# Side-chain substitutions in a minibinder against an acyl carrier protein

The binder covers a largely helical surface of an acyl carrier protein from Actinomycetota, where leucine, valine and methionine side chains lie among many aspartates and glutamates. It is a 79-residue minibinder that meets this surface with its first and second helices.

Target sequence: MAHSADHRPSASDPPSALHRTRQPPSKGAPVDQELFARFKKCAVEVLSVSEDQIVPEARFGDDLDADSLDLVELVMALEEEFDISVPEEELEGIETVGQAYDLVAGKL

Starting binder sequence: SEEERIYTRILTFREFIRLLIERGEAALARGDERKIAKIRRHALQYRRGRAKYVDKIPPEMLGSFQFEKLDAVVARLEA

Folding the sequences together gives this model.
Amino acid sequence: MAHSADHRPSASDPPSALHRTRQPPSKGAPVDQELFARFKKCAVEVLSVSEDQIVPEARFGDDLDADSLDLVELVMALEEEFDISVPEEELEGIETVGQAYDLVAGKL
Amino acid sequence: SEEERIYTRILTFREFIRLLIERGEAALARGDERKIAKIRRHALQYRRGRAKYVDKIPPEMLGSFQFEKLDAVVARLEA
């Protein structure tokens, strides 16, 4: 009589795919390069700044001269561009471009 | 849900209107022509948002949007 395998399949293996991750390559191809480019376009148009100023460490107030009206308008543009919603309380503590981008990316 | 996203955008649009009134009135009171010109750009976004959302705003919320006050401020900004 043939012996059965005492090895069982891992319950964590999906049937058709392994881990699907977006890989942010460093200089030439960051994770979601298209996503950040779409975000940057919104920021450039709303804030009337150059593309070179839209970097993750840039501060909306100190570096981009954006006031609260500018930020609300940016949020409106981002909500439309990405088909997301950003409740007002989620804007508390957002000071940098990188924080705003992370908020948008986390809703996709 | 799509309904929740639309509702949140309506709330964001209401905040935009509130800030636009506040900043528009302040700029007009000071005669700050640079601010007036900058805020005039926001009037275009207000018109786009109003056209997009006015028929989706729940009737019980309409009174909180201050459309009449904003229209008066925008008219002064564009004069």

All structures and changes in binding described here are computed predictions, untested by measurement. Each variant is built on, and compared with, the best design so far, called the reference. Substitutions are always in the binder.

## Q45->H

Modelling Q45->H suggests essentially unchanged binding to the target. Q45, on binder helix 2, rests against target E73 and M76. Histidine adds a hydrogen bond to E73 but gives up M76, and binder L19 loses touch with target S68. These changes may offset one another, and glutamine stays.

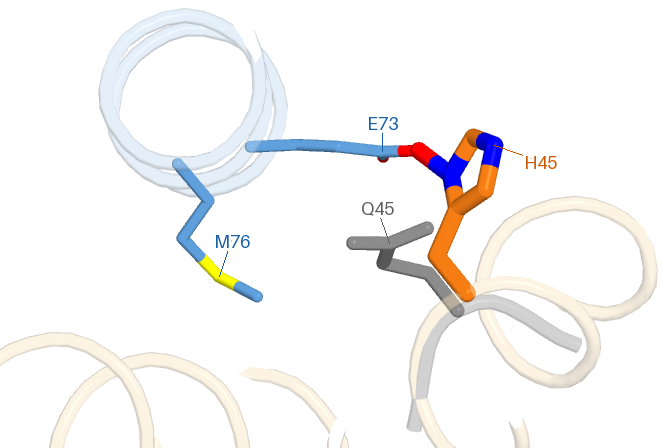
Q45->H is shown near target E73 and M76, with the old side chain gray, the new one orange and target residues blue. In every panel, a dashed line is a polar contact in that particular model; some don't hold up in repeat predictions, and the text doesn't count them.

## K52->N

With K52->N, the binder is predicted to hold the target about as avidly as before. The helix 2 lysine forms a salt bridge with target E80, which asparagine replaces with a hydrogen bond. A neutral polar contact appears sufficient here, but offers no advantage, so the reference stands.

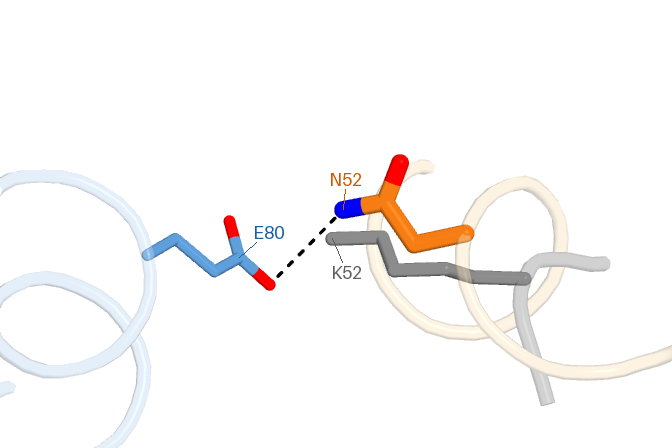
K52->N is shown beside target E80.

## F16->M

The predicted affinity with F16->M falls far below that of the reference. From helix 1, F16 lies against target L69, V72, E73 and M76. The methionine variant yields no reliable model of the complex, so its contacts cannot be read. A flexible chain is probably a poor substitute for a broad, rigid ring across this mostly nonpolar patch. F16 is retained.

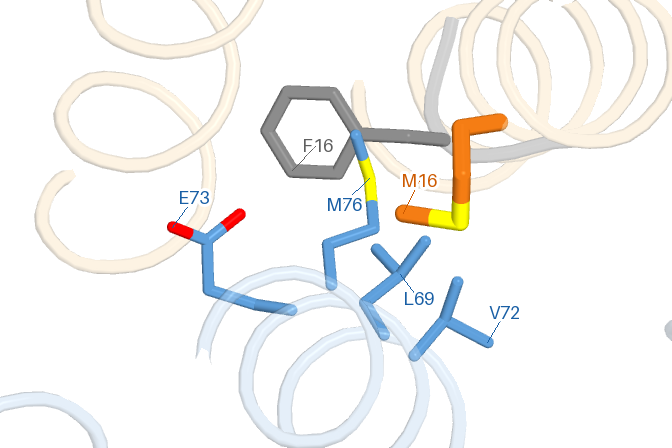
F16->M is shown with target L69, V72, E73 and M76.

## E15->L

With E15->L in place, the target is predicted to be engaged far better than by the reference. The helix 1 glutamate sits against target E88, bringing two negative charges together. Leucine still touches E88 and also reaches target V72. Elsewhere, binder T12 gains contact with target M76 and E79, and binder K38 pairs with target D65.

The likely benefit is twofold: a repulsion disappears, and the nonpolar contact around binder F16 widens. This variant becomes the reference.

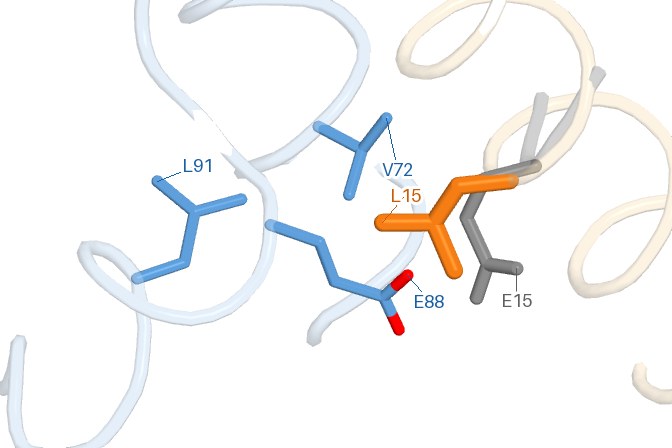
E15->L is shown with target V72, E88 and L91.

## H42->L

Put simply, H42->L is expected to make the binder stick more tightly. On helix 2, histidine hydrogen-bonds to target D70 and E73. Leucine gives up both bonds while staying against target L69 and E73. Among several shifts elsewhere, binder R41 gains a salt bridge to E73, and binder T12 trades its hydrogen bond with target E79 for one to the backbone of target V86. The gain may owe as much to these adjustments as to leucine itself. L42 is carried forward.

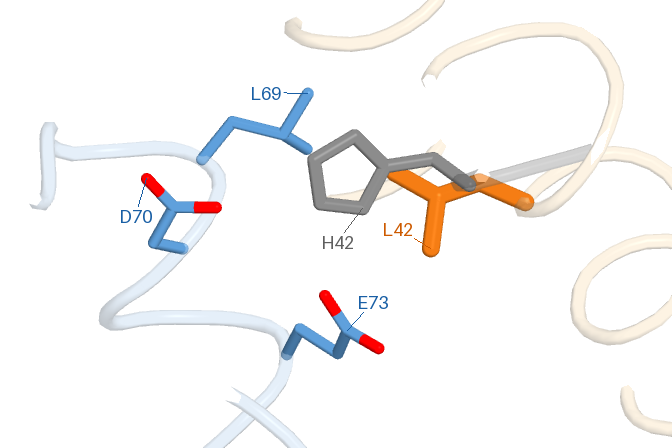
H42->L is shown with target L69, D70 and E73.

## L20->F

Relative to the reference, L20->F makes the modelled interaction weaker. Both side chains reach from helix 1 to target L69, so the larger ring finds no new partner. Binder R41 loses its salt bridge with target E73, although binder T12 and F16 recover some contacts. The extra bulk may disturb how the helices sit, and leucine is kept.

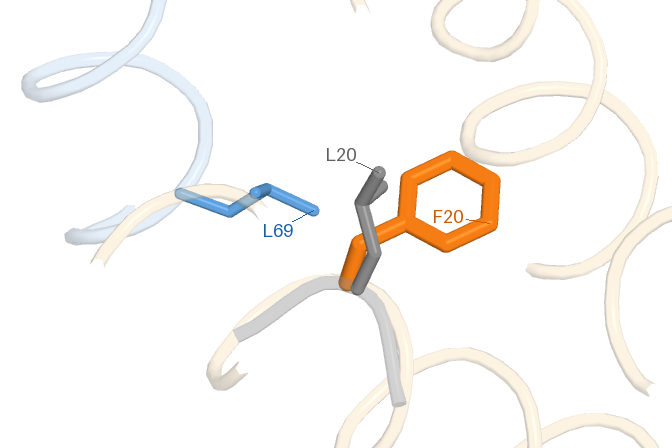
L20->F is shown beside target L69.

## R9->N + L20->K + K38->Q

Modelling R9->N + L20->K + K38->Q suggests much poorer binding. In the reference, R9 on helix 1 pairs with target D83, L20 touches target L69, and K38 on helix 2 pairs with target D70. The variant cannot be placed on the target with confidence. Removing two salt bridges and putting a charge beside a nonpolar residue could all hurt, but their effects cannot be separated. None of the three is adopted.

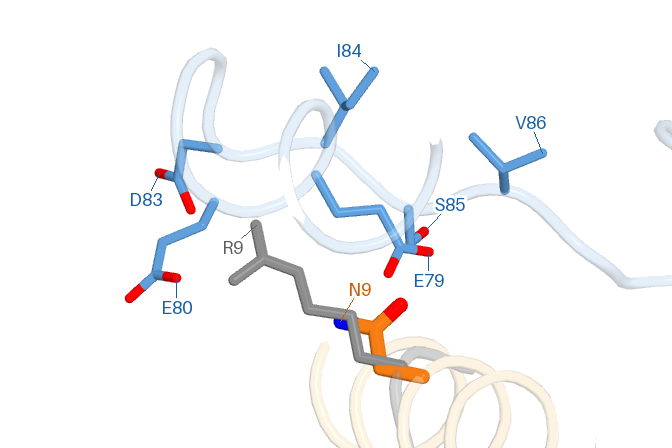
R9->N is shown with the variant laid onto the earlier design's pose, near target E79, D83, I84 and S85.

## Y7->F + R9->Q + Q45->A

With Y7->F + R9->Q + Q45->A, the binder is predicted to bind more avidly. Position 7 on helix 1 makes no lasting target contact with either ring. Q9 gives up arginine's salt bridge to target D83 but keeps a hydrogen bond to the backbone of target I84 and contact with target E79 and S85. Position 45 only grazes the target before and after.

Elsewhere, binder R5 gains a hydrogen bond to the backbone of target D83 and binder T12 regains target E79, while binder K52 loses its salt bridge. No single substitution can take the credit, and all three enter the reference.

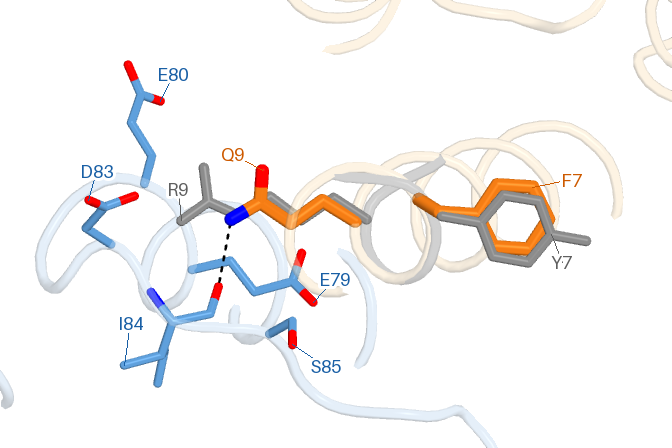
R9->Q and Y7->F are shown with target E79, E80, D83, I84 and S85.

## R23->F

The computed affinity with R23->F shows little departure from the reference. The helix 1 arginine forms a salt bridge with target D67, hydrogen-bonds to target S68 and touches target L69. Phenylalanine lies against D67 and L69 without the polar bonds, and binder R48 loses its pairing with target E80. A new salt bridge from binder K35 to target D67 may compensate. R23 stays.

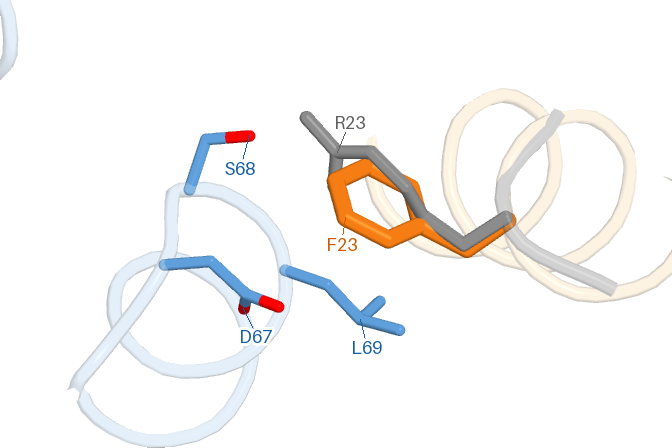
R23->F is shown with target D67, S68 and L69.

## F13->L

With F13->L in place, the target is expected to be engaged about as well as before. Either helix 1 side chain only brushes target M76, while binder T12 exchanges its hydrogen bond to the target backbone for contact with M76. Unlike the ring at position 16, this one appears peripheral. The reference is unchanged.

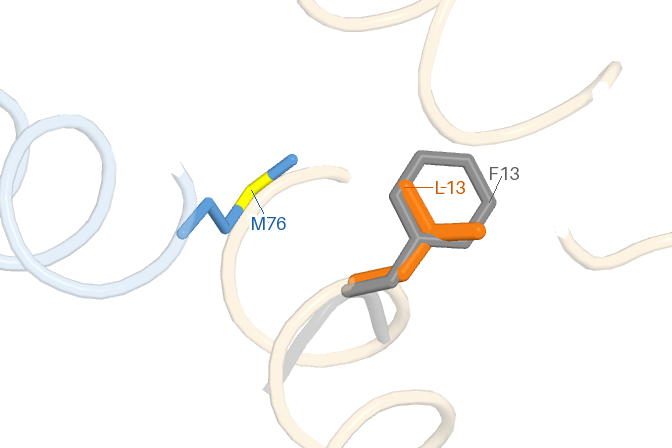
F13->L is shown beside target M76.

## T12->R + K38->N + A45->R

In short, T12->R + K38->N + A45->R is predicted to loosen the binder's hold. On helix 1, R12 replaces threonine's hydrogen bond to target E79 with salt bridges to target E79 and E88. R45, far longer than alanine, pairs with target E73 and E80. However, N38 trades salt bridges to target D67 and D70 for a hydrogen bond to target S48, and binder R5 and T8 lose contacts along the target loop from I84 to P87.

Added charge pairs evidently need not improve a design, although this combination cannot show which substitution is responsible. The variant is set aside.

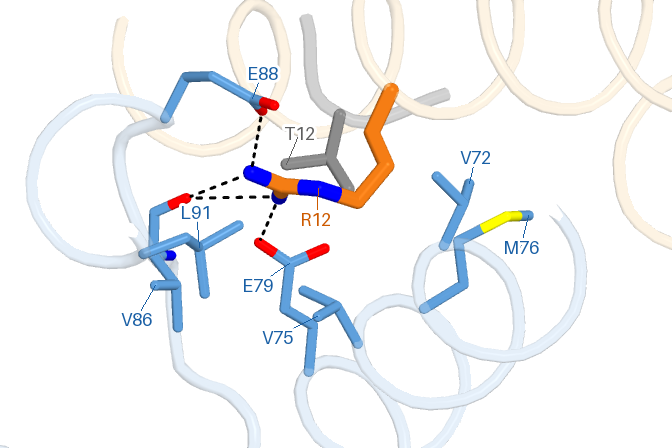
T12->R is shown with nearby target residues including V75, M76, E79, V86 and E88.

## K52->Y

Compared with the reference, K52->Y weakens the predicted interaction. K52 now makes only glancing contact with target E80, and tyrosine has no steady partner. So small a change in contacts hardly explains the result, though the lysine may offer a loose polar attraction that the bulky ring cannot. K52 remains.

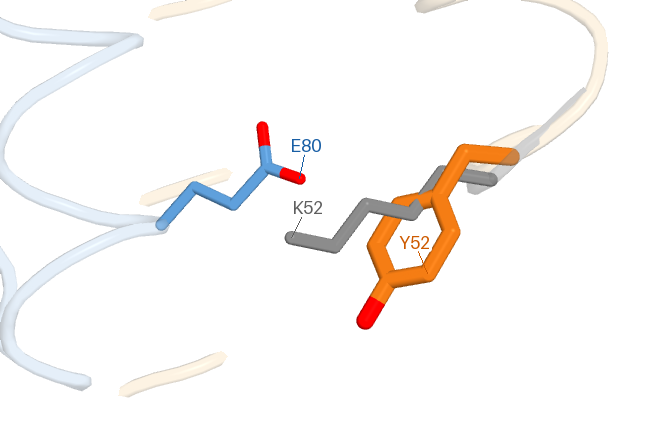
K52->Y is shown near target E80.

## L42->H

Modelling L42->H suggests better binding to the target. Leucine rests against target L69 and E73; histidine keeps the L69 contact and restores hydrogen bonds to target D70 and E73. Binder L19, R41 and A45 also gain contacts with target S68, S48 and E73, respectively, while binder T12 and K38 each lose a polar contact.

This reverses an earlier favorable substitution. Positions 7, 9 and 45 have changed in between, so the preference at position 42 may depend on its surroundings, though the contacts do not settle why. The H42 variant becomes the reference.

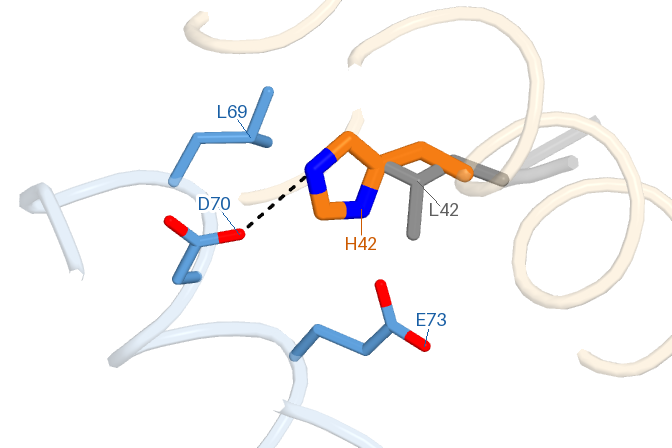
L42->H is shown with target L69, D70 and E73.

## H42->D

With H42->D, the binder is expected to bind far less avidly. Aspartate loses histidine's hydrogen bonds and places a negative charge close to both target D70 and E73. Because leucine also lacks those bonds yet is tolerated, repulsion is the likelier cause. Histidine is kept.

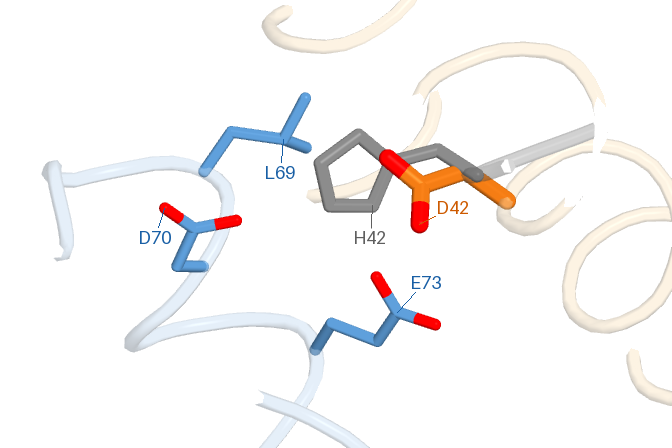
H42->D is shown with target L69, D70 and E73.

## T12->R

The predicted affinity with T12->R alone declines from the reference. Where threonine hydrogen-bonds to target E79, arginine again forms salt bridges to target E79 and E88, and lies across target V75 and M76. Yet binder T8, Q9 and F13 lose contact with target P87, S85 and M76, respectively. The long side chain seems to win its contacts at its neighbors' expense, so T12 stays.

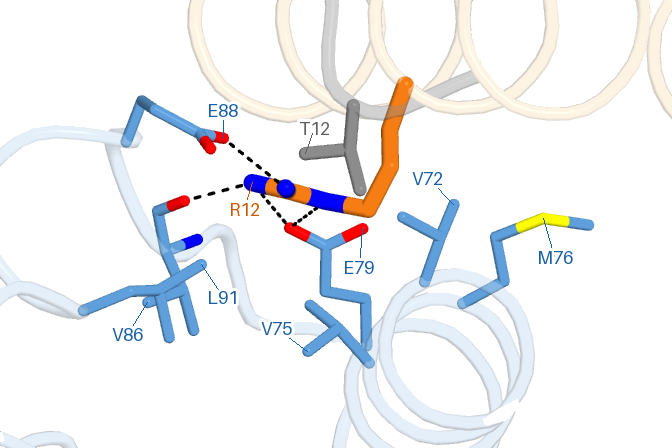
T12->R is shown with target V72, V75, M76, E79, V86, E88 and L91.

## R23->H

With R23->H in place, the modelled binder engages the target about as well as the reference does. Histidine keeps the contacts with target S68 and L69 and replaces the salt bridge to target D67 with a hydrogen bond. Binder K35 again pairs with D67, which may explain why position 23 can do without its charge. The substitution is not carried forward.

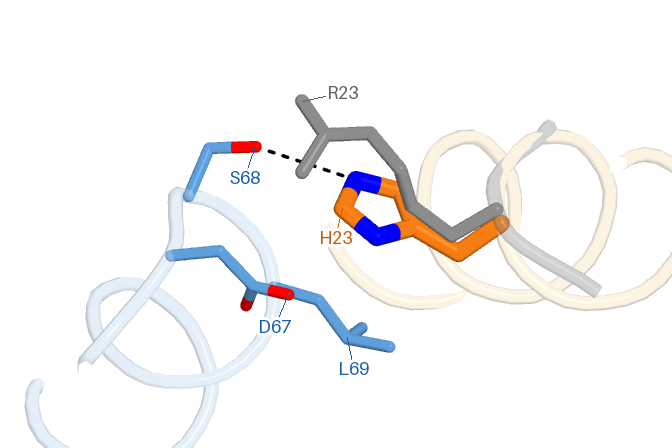
R23->H is shown with target D67, S68 and L69.

## L15->R

Put simply, L15->R is predicted to leave the binder sticking about as tightly as before. Arginine gives up leucine's contact with target V72 and forms a salt bridge with target E88, while binder R18 loses its own bridge to that residue. Since leucine and arginine fare alike, the earlier gain here probably comes largely from removing glutamate's charge. L15 is retained.

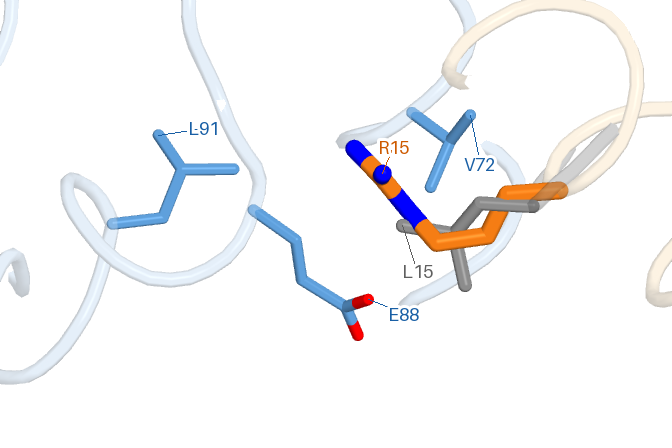
L15->R is shown with target V72, E88 and L91.

## Y7->F + R9->Q + E15->L + Q45->A

The best design overall carries these four substitutions relative to the start. Its interface is modelled with confidence, and its predicted binding is far better than that of the starting binder.

Final binder sequence: SEEERIFTQILTFRLFIRLLIERGEAALARGDERKIAKIRRHALAYRRGRAKYVDKIPPEMLGSFQFEKLDAVVARLEA

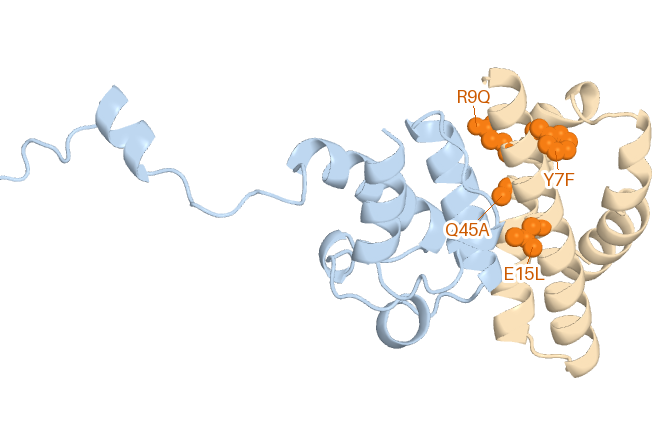
The whole final complex is shown with the target pale blue, the binder pale orange and the side chains that differ from the start as orange spheres.

## What this target wants from a binder

The predictions favor a nonpolar center on binder helix 1: an aromatic ring at position 16, with leucines at 15, 19 and 20, together covering target L69, V72 and M76. Position 15 also accepts arginine, but methionine at 16 and phenylalanine at 20 are disfavored.

Around this center, the favored design meets the target's acidic residues with binder R5, R18, R23, K38 and R48, and with neutral polar side chains at 9 and 12. Histidine suits position 42 in the final context, although leucine is preferred in an earlier one. Position 13 tolerates leucine, and position 23 tolerates phenylalanine or histidine.

Above all, the predictions argue against acidic side chains at binder positions 15 and 42, which face target carboxylates. They also disfavor tyrosine at 52 and arginine at 12, where even new salt bridges appear not to repay the loss of neighboring contacts.